Target, a GGDEF domain-containing protein from *Halarsenatibacter silvermanii* (possibly one domain of it): MADIGKDIETSAEKSTEKLNKSGKDKLKTALSMEINRSMRADLSFTLMKIYLPQNLEQEEMRSVKDNITGKIRSIDQIYFLAENIYAFLLPLTDLEGSEVFLDKMKTIVEDNTSLEKESVEREFIIFPQDVVEEDNASPQKQSEYREKMIENIDLE
Starting binder, a 65-residue minibinder: MRSAEEDLEMYRESTRLWREIRRLERLENRTAEQDAEIERLIRAKRRLWEQLGGKPNGWYRIPAQ

Co-folded model of the target and the binder:
Amino acid sequence: MADIGKDIETSAEKSTEKLNKSGKDKLKTALSMEINRSMRADLSFTLMKIYLPQNLEQEEMRSVKDNITGKIRSIDQIYFLAENIYAFLLPLTDLEGSEVFLDKMKTIVEDNTSLEKESVEREFIIFPQDVVEEDNASPQKQSEYREKMIENIDLE
Amino acid sequence: MRSAEEDLEMYRESTRLWREIRRLERLENRTAEQDAEIERLIRAKRRLWEQLGGKPNGWYRIPAQ
Repeated sequence: MADIGKDIETSAEKSTEKLNKSGKDKLKTALSMEINRSMRADLSFTLMKIYLPQNLEQEEMRSVKDNITGKIRSIDQIYFLAENIYAFLLPLTDLEGSEVFLDKMKTIVEDNTSLEKESVEREFIIFPQDVVEEDNASPQKQSEYREKMIENIDLE
Repeated sequence: MRSAEEDLEMYRESTRLWREIRRLERLENRTAEQDAEIERLIRAKRRLWEQLGGKPNGWYRIPAQ
């Protein structure tokens, strides 16, 4: 009977790894496209990761996912990096817009779970202001920094 | 140790620095003094980013409030 526990654990680990890898790959592709679009338009976008505590019940988690998906803009993109980690690609969104978005997400979580707004943690990057400008004059160097941004995003 | 509000204020300052950098970069005929100011502002912004625990071209991690 010990192998049953390991088999269940291994299957859950595979499902989690598969979800993370697929979401990460899709997000990286979308980031590349959004970087190019935002550079052409000279506009900002926000990439935001939101963390929920892992002690949520599956029905609460499903309710949060459904309500978030139904309440983001049509141009917004959501990626599920793990059961409790959501990534958002938010076109046309600077710092002030990102704070409005975060408050909206905290409200959805509070309304659909037993969690308080303070339980929602976030990480974010705002393009282009958060790209380190050690060399932004050369088109070749700018392309290298875009690829480094994509490679350096900690999606784990 | 900084609170989430203090981290957010540091990030808001980084945003103000970035906006000033962009303003100077958009000037058509910058003086050498303006070019030096851009470089000083870039260094100041990078220091704030590092104090917030960021890595170059990585996430800003600001805890929930």

GGDEF domains are best known for making the bacterial signalling molecule cyclic di-GMP. The site on this target is a mixed surface. Two strands, Ser44 to Lys49 and Glu121 to Ile126, offer greasy side chains such as Phe124 beside charged ones. Around them lie a helix with Leu95, Glu96 and Glu99, another with Lys148 to Ile153, and loops rich in acid, including Asp42, Asp94, Asp130 and Glu133 to Asp135. The binder lays its first helix across this surface, reaches in from its second helix with Lys45, and pairs a short strand near its C-terminus with the target strand at Phe124.

Every structure and every ranking here comes from computation; no experiment stands behind them. Each mutant is compared with the incumbent, the best design so far, and its replacements are kept only if it ranks higher.

The first mutant is W18T, in the first helix. Predicted binding is sharply reduced, and the incumbent stays. Trp18 of the binder lies against the target's Pro128 and Gln129. With threonine the model no longer settles on a trustworthy pose, so there are no new contacts to read. A likely reason is that a small, polar side chain cannot replace the broad surface of the indole ring.

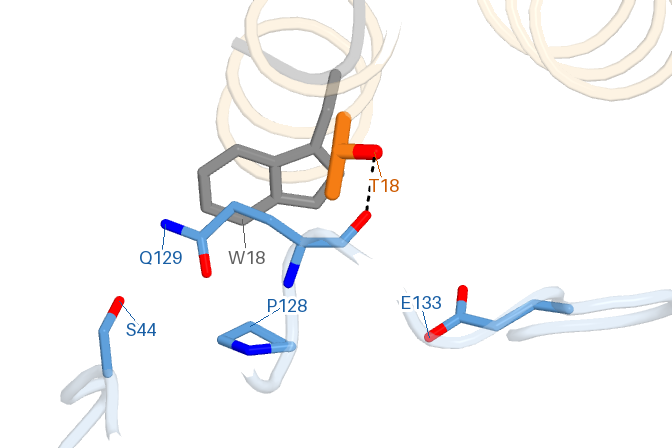
W18T, with the old side chain in gray, the new one in orange and the target's Ser44, Pro128, Gln129 and Glu133 in blue. Each close-up shows one of several predicted models, with close polar atoms joined by dashes; some don't hold up in repeat predictions, and the text doesn't count them.

W18L + Y60F + I62Q returns to Trp18 and adds two positions on the binder's strand. This mutant ranks far lower and is dropped. In the incumbent, Tyr60 pairs backbone to backbone with the target's Phe124 and also rests on its ring, while Ile62 packs on the same phenylalanine. No reliable pose is left. Leucine is greasy but not aromatic, and glutamine puts a polar group where Ile62 met a ring; either could hurt, but the three changes cannot be separated.

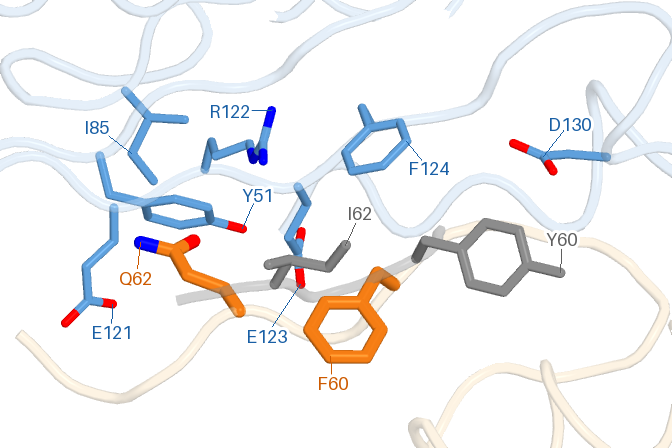
Y60F and I62Q, laid onto the earlier design's pose, near the target's Tyr51, Ile85, Glu121, Arg122, Glu123, Phe124 and Asp130.

Next comes K45R, in the second helix. Predicted binding is improved, and Arg45 is carried forward. Lys45 makes a side-chain hydrogen bond to the backbone of the target's Gln129. Arginine keeps that bond and adds a salt bridge with Asp130, while the binder's Trp49 now packs on Asp130 too. Both side chains are positive, so the gain may come from arginine's larger head group reaching two partners at once.

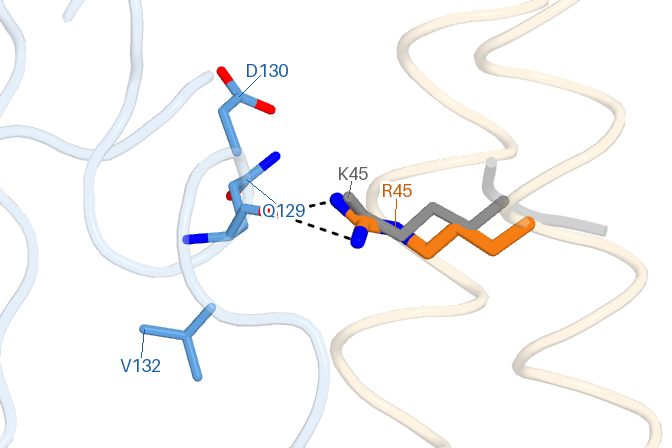
K45R, beside the target's Gln129, Asp130 and Val132.

With R30K, in a loop, predicted binding is essentially unchanged, and the incumbent keeps its arginine. Residue 30 has no lasting contact with the target before or after, and the charge stays the same, so a flat result is no surprise. One detail is worth noting: the salt bridge from Arg45 to Asp130 disappears from this model, yet the ranking hardly moves.

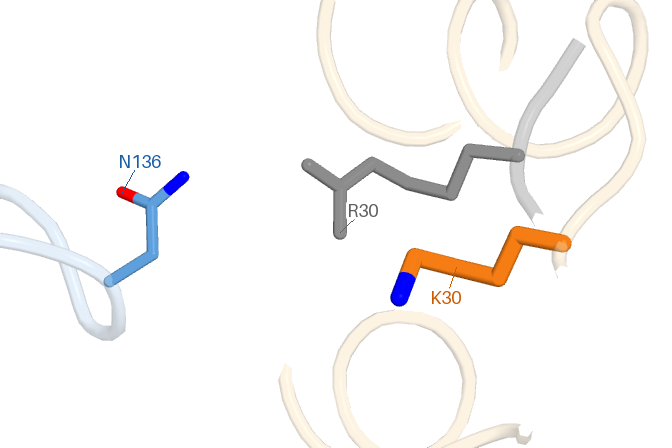
R30K, with the target's Asn136 nearby.

L8Q + R19F + Y60H changes two residues of the first helix and one of the strand. The result is a mutant that ranks far lower, so nothing is kept. Leu8 only grazes the target's Glu99 and Arg122, but Arg19 forms salt bridges with Asp94 and Glu96, and Tyr60 pairs with Phe124 and packs on it and on Asp130. The new pose cannot be trusted. Phenylalanine has no charge to offer two acids, which is a plausible part of the loss, though not one this mutant isolates.

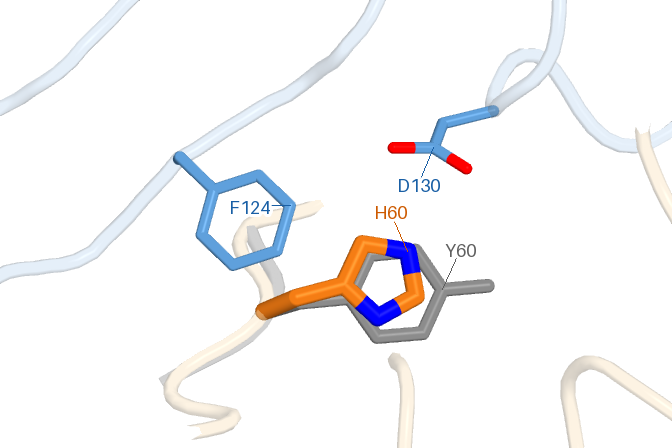
Y60H, facing the target's Phe124 and Asp130.

In R19E + R61N + I62L, Arg19 is changed again, along with two strand residues. Predicted binding falls sharply, and the incumbent stands. Arg61 had a salt bridge with the target's Glu121 and packed on Glu123; Ile62 paired with the backbone of Arg122 and packed on Arg122 and Phe124. Again the model offers no dependable pose. Glutamate at 19 would set like charge against Asp94 and Glu96, probably a poor match, but the share of each replacement is unknown.

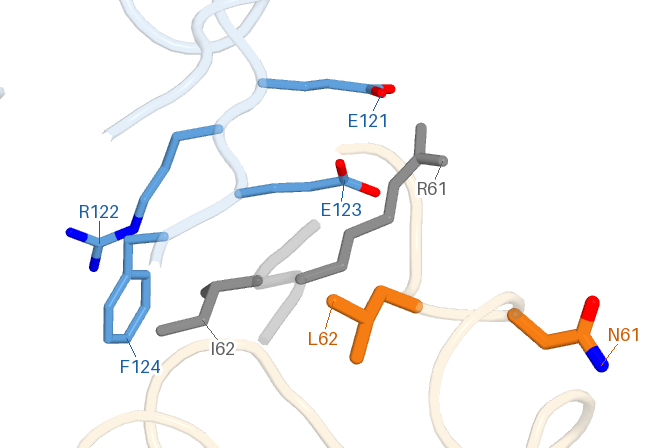
R61N and I62L, laid onto the earlier design's pose, by the target's Glu121, Arg122, Glu123 and Phe124.

Q51M, in the second helix, leaves predicted binding about where it was, and it is not adopted. Neither side chain holds a steady contact with the target, so there is little to gain or lose here. As with R30K, the Arg45 salt bridge to Asp130 drops out at no visible cost. That bridge may therefore matter less to the ranking than it first appeared.

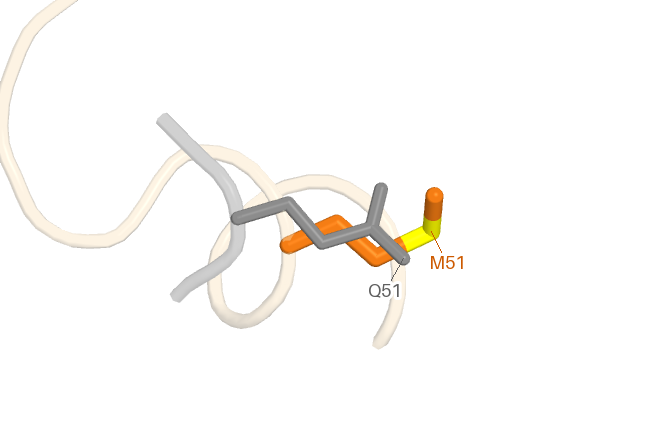
Q51M, where no target residue is close enough to be drawn.

L8H, tried alone, also ranks level with the incumbent, and Leu8 stays. The histidine does more than the leucine did: it hydrogen-bonds to the target's Glu99 and packs on it, and the binder's Ala64 picks up packing on Ser119. The ranking does not reward these contacts, and nothing in the model says why. An added hydrogen bond is not automatically a better predicted binder.

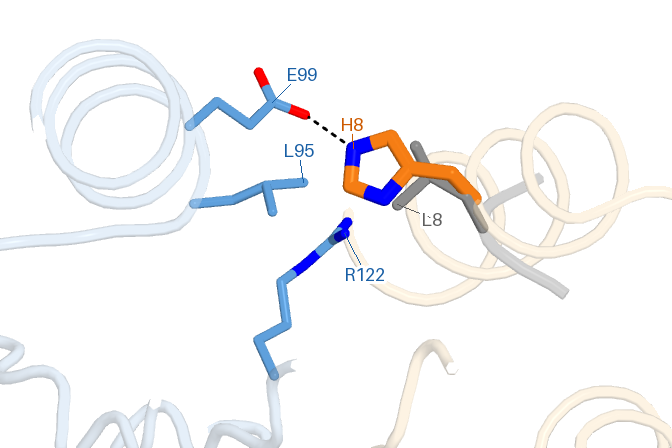
L8H, near the target's Leu95, Glu99 and Arg122.

I62M is a single replacement on the strand, and it ranks lower, so Ile62 is retained. Methionine keeps the backbone pairing with the target's Arg122 and the packing on it, but the packing on Phe124 is gone. Since both side chains are greasy, shape is the likelier issue: the flexible methionine seems to cover the phenylalanine less well than the compact, branched isoleucine.

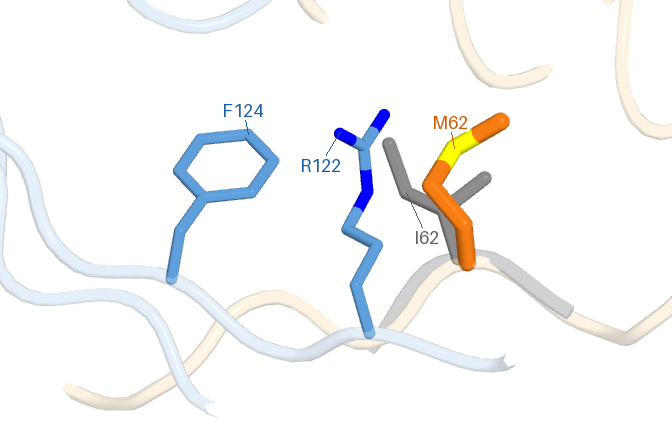
I62M, with the target's Arg122 and Phe124.

L8K + N57E + Q65I spreads its changes from the first helix to the C-terminal end. Predicted binding is reduced, and none of the three is kept. Asn57 had paired by backbone with the target's Asp130 and packed on Lys148 and Met149; Glu57 merely brushes Asn152. Lys8 and Ile65 find no lasting partner. Elsewhere Tyr11 loses Ile126, and Tyr60 loses its packing on Phe124. A negative charge at 57, close to Asp130, may be unwelcome, though the other two changes could contribute.

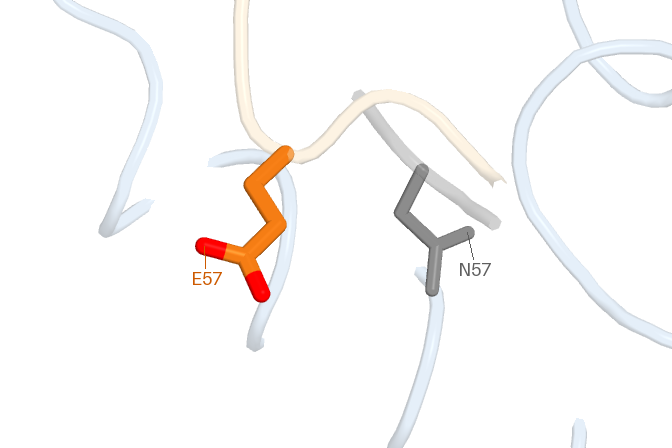
N57E, with the old binder laid onto the new pose; no target residue is close enough to be drawn.

Y11R + R12N alters neighbours in the first helix. It ranks far lower, and the incumbent is unchanged. Tyr11 is a hub: it packs on the target's Leu95, Phe124, Ile126 and Asp130, and hydrogen-bonds to Gln129 and Asp130. Arg12 forms a salt bridge with Glu99. The mutant yields no believable pose. Arginine brings charge but no aromatic ring to a partly greasy spot, and asparagine gives up the charge facing Glu99; which matters more is unresolved.

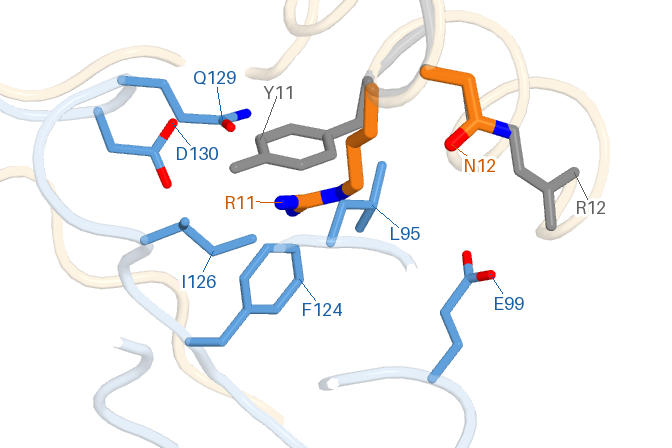
Y11R and R12N, laid onto the earlier design's pose, by the target's Leu95, Glu99, Phe124, Ile126, Gln129 and Asp130.

Y11E + G58A tests the same tyrosine with the opposite charge. Predicted binding is again sharply reduced, and Tyr11 remains. Gly58 only skims the target's Ile125, so position 11 is the more obvious suspect, though not a proven one. No pose is secure enough to interpret. Arginine and glutamate differ in charge but both lack tyrosine's ring, which is the simplest explanation covering both mutants.

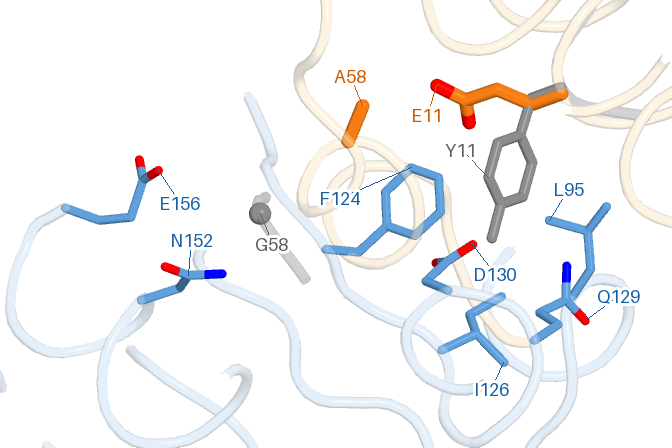
Y11E and G58A, laid onto the earlier design's pose, near the target's Leu95, Phe124, Ile126, Gln129, Asp130, Asn152 and Glu156.

R46L + I62S pairs a second-helix change with another look at Ile62. The mutant ranks lower and is set aside. Arg46 had a salt bridge with the target's Glu133; Leu46 packs on Glu134 instead. Ser62 keeps the backbone pairing with Arg122 and adds a hydrogen bond to it, but loses Phe124, just as methionine did. Serine is small and polar, a weak match for that ring, though losing the charge at 46 may also count.

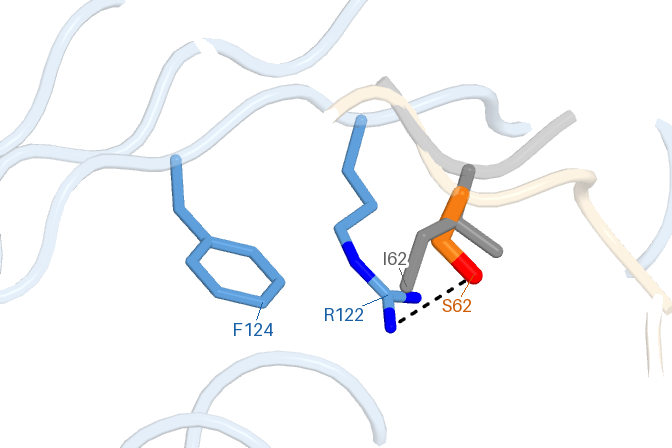
I62S, with the target's Arg122 and Phe124.

T15W + E25H keeps to the first helix. Predicted binding drops sharply, and both original residues stay. Thr15 packs on the target's Leu95 and Gln129 and hydrogen-bonds to Gln129. Trp15 touches more, adding Asp94, Ile126 and a hydrogen bond to Asp130, but Tyr11 loses contacts with Ile126 and Gln129, and Arg19 loses its bridge to Asp94. The bulky ring probably crowds its neighbours. Glu25, which sat near Asp135 with like charge, becomes a histidine that scarcely meets Asn136.

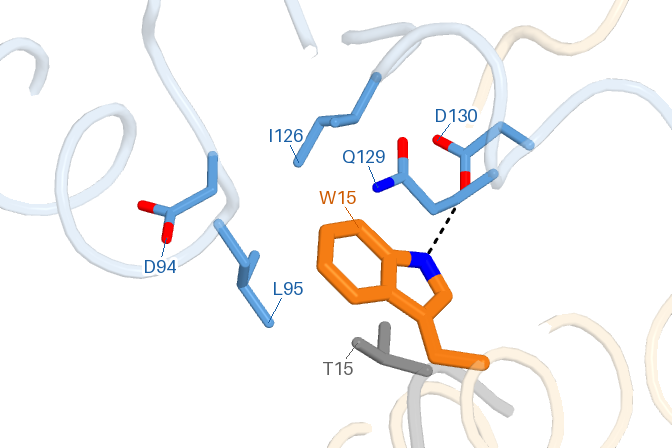
T15W, among the target's Asp94, Leu95, Ile126, Gln129 and Asp130.

For R22H, predicted binding is unchanged within the resolution of the ranking, so Arg22 stays. The arginine's salt bridge with the target's Asp42 gives way to a hydrogen bond from histidine to the same residue. Keeping a polar partner for Asp42 may be enough here. The Arg45 bridge to Asp130 vanishes once more, again without a penalty.

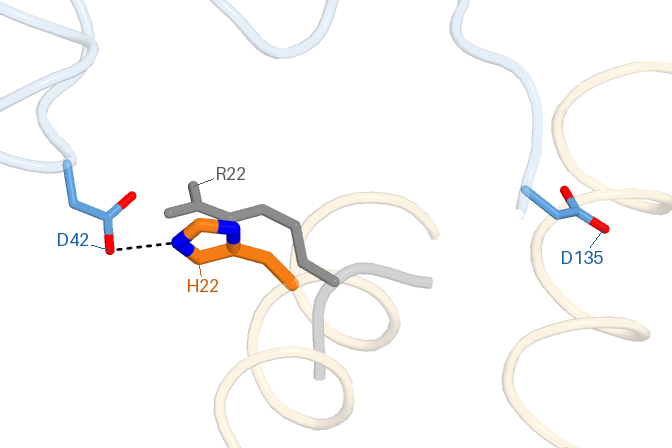
R22H, next to the target's Asp42 and Asp135.

D7R + E25R + R61F brings two new arginines to the first helix and removes one from the strand. This mutant ranks higher, and all three replacements join the incumbent. Arg7 has no steady contact. Arg25 hydrogen-bonds to the backbone of the target's Glu133 and packs on Glu134 and Asp135, where Glu25 had faced like charge. Phe61 gives up the salt bridge with Glu121 but packs on Glu121 and Glu123. Relief of repulsion at 25 is an attractive explanation, but the three changes came together and the credit cannot be divided.

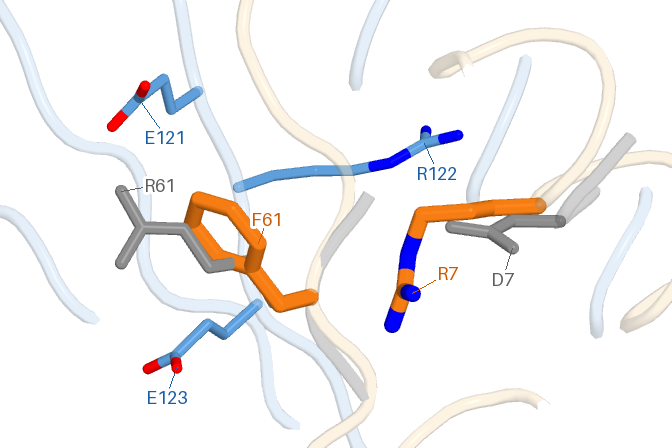
R61F and D7R, with the target's Glu121, Arg122 and Glu123.

R2L + M10I changes two residues that do not touch the target. Even so, predicted binding is improved, and both are carried forward. Neither new side chain makes contact either. What changes lies elsewhere: Trp59 gains a side-chain hydrogen bond to the backbone of the target's Met149, and the backbone of Ala64 gains one to Glu121. How the replacements would cause this is not evident from the contacts.

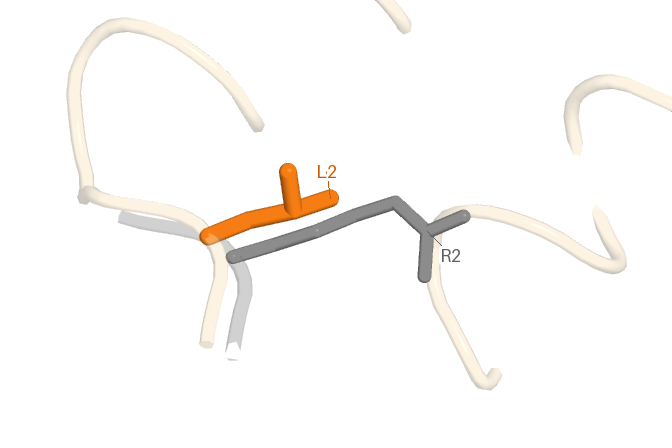
R2L, where no target residue is close enough to be drawn.

R19L + P63L tests Arg19 beside a strand-end proline. Predicted binding is sharply reduced, and the incumbent holds. Leu19 loses the salt bridges with the target's Asp94 and Glu96, and Leu63 has no steady contact where Pro63 had grazed Val120 and Glu121. The whole pose shifts: Arg25 gains a salt bridge with Glu133, but Tyr11 loses Ile126 and Gln129. An uncharged side chain facing two acids is a reasonable suspect, with the proline change as a confounder.

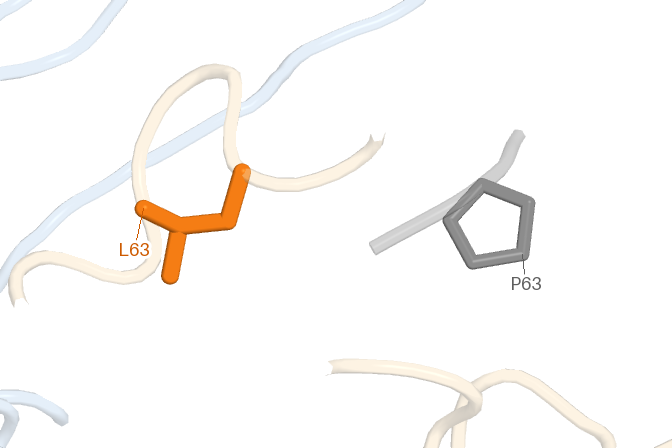
P63L, with the old binder laid onto the new pose; no target residue is close enough to be drawn.

The overall best is therefore the starting design plus K45R, D7R, E25R, R61F, R2L and M10I, and it ranks far above the start.

Final design: MLSAEERLEIYRESTRLWREIRRLRRLENRTAEQDAEIERLIRARRRLWEQLGGKPNGWYFIPAQ

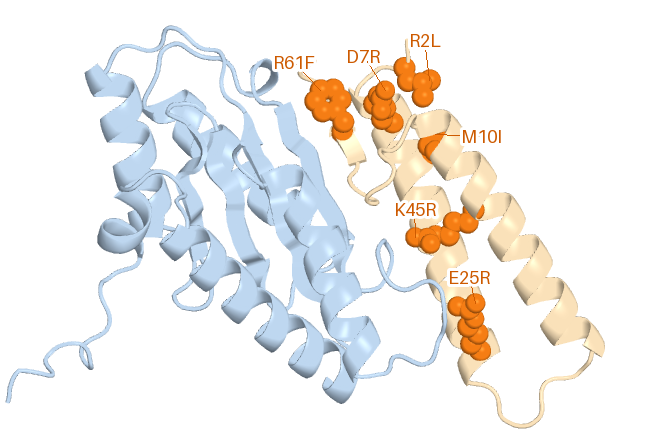
The whole final complex, target in pale blue and binder in pale orange, with the side chains that differ from the start as orange spheres.

What, then, does this target want from a binder? The predictions favor an aromatic anchor at 11, tyrosine, amid Leu95, Phe124, Ile126 and Asp130; both charged substitutes came with sharp losses, each alongside another change. They favor tryptophan at 18, over Pro128 and Gln129, where threonine alone was enough to lose the pose. At 62 they favor isoleucine against Phe124: methionine alone ranks lower, and serine, glutamine and leucine all appear in mutants that fare worse. Tyr60 looks valuable on the same ring, though it was never changed alone.

Around this greasy core, the target's acids call for positive charge. Arginine at 19 faces Asp94 and Glu96, and every mutant without it ranks far lower, always with other changes present. Arginine at 45 is the clearest single gain, even if its bridge to Asp130 comes and goes. Arginine at 25 and phenylalanine at 61 belong to a successful group, so they are promising rather than proven. Position 22 tolerates arginine or histidine opposite Asp42, and position 8 accepts leucine or histidine.

The predictions advise against acidic side chains facing the target's acidic loops, against small or polar replacements for the residues that cover Phe124 and Pro128, and probably against extra bulk at 15, where tryptophan arrived with lost neighbouring contacts. They also counsel modesty: new contacts did not always raise the ranking, and two replacements far from the target did.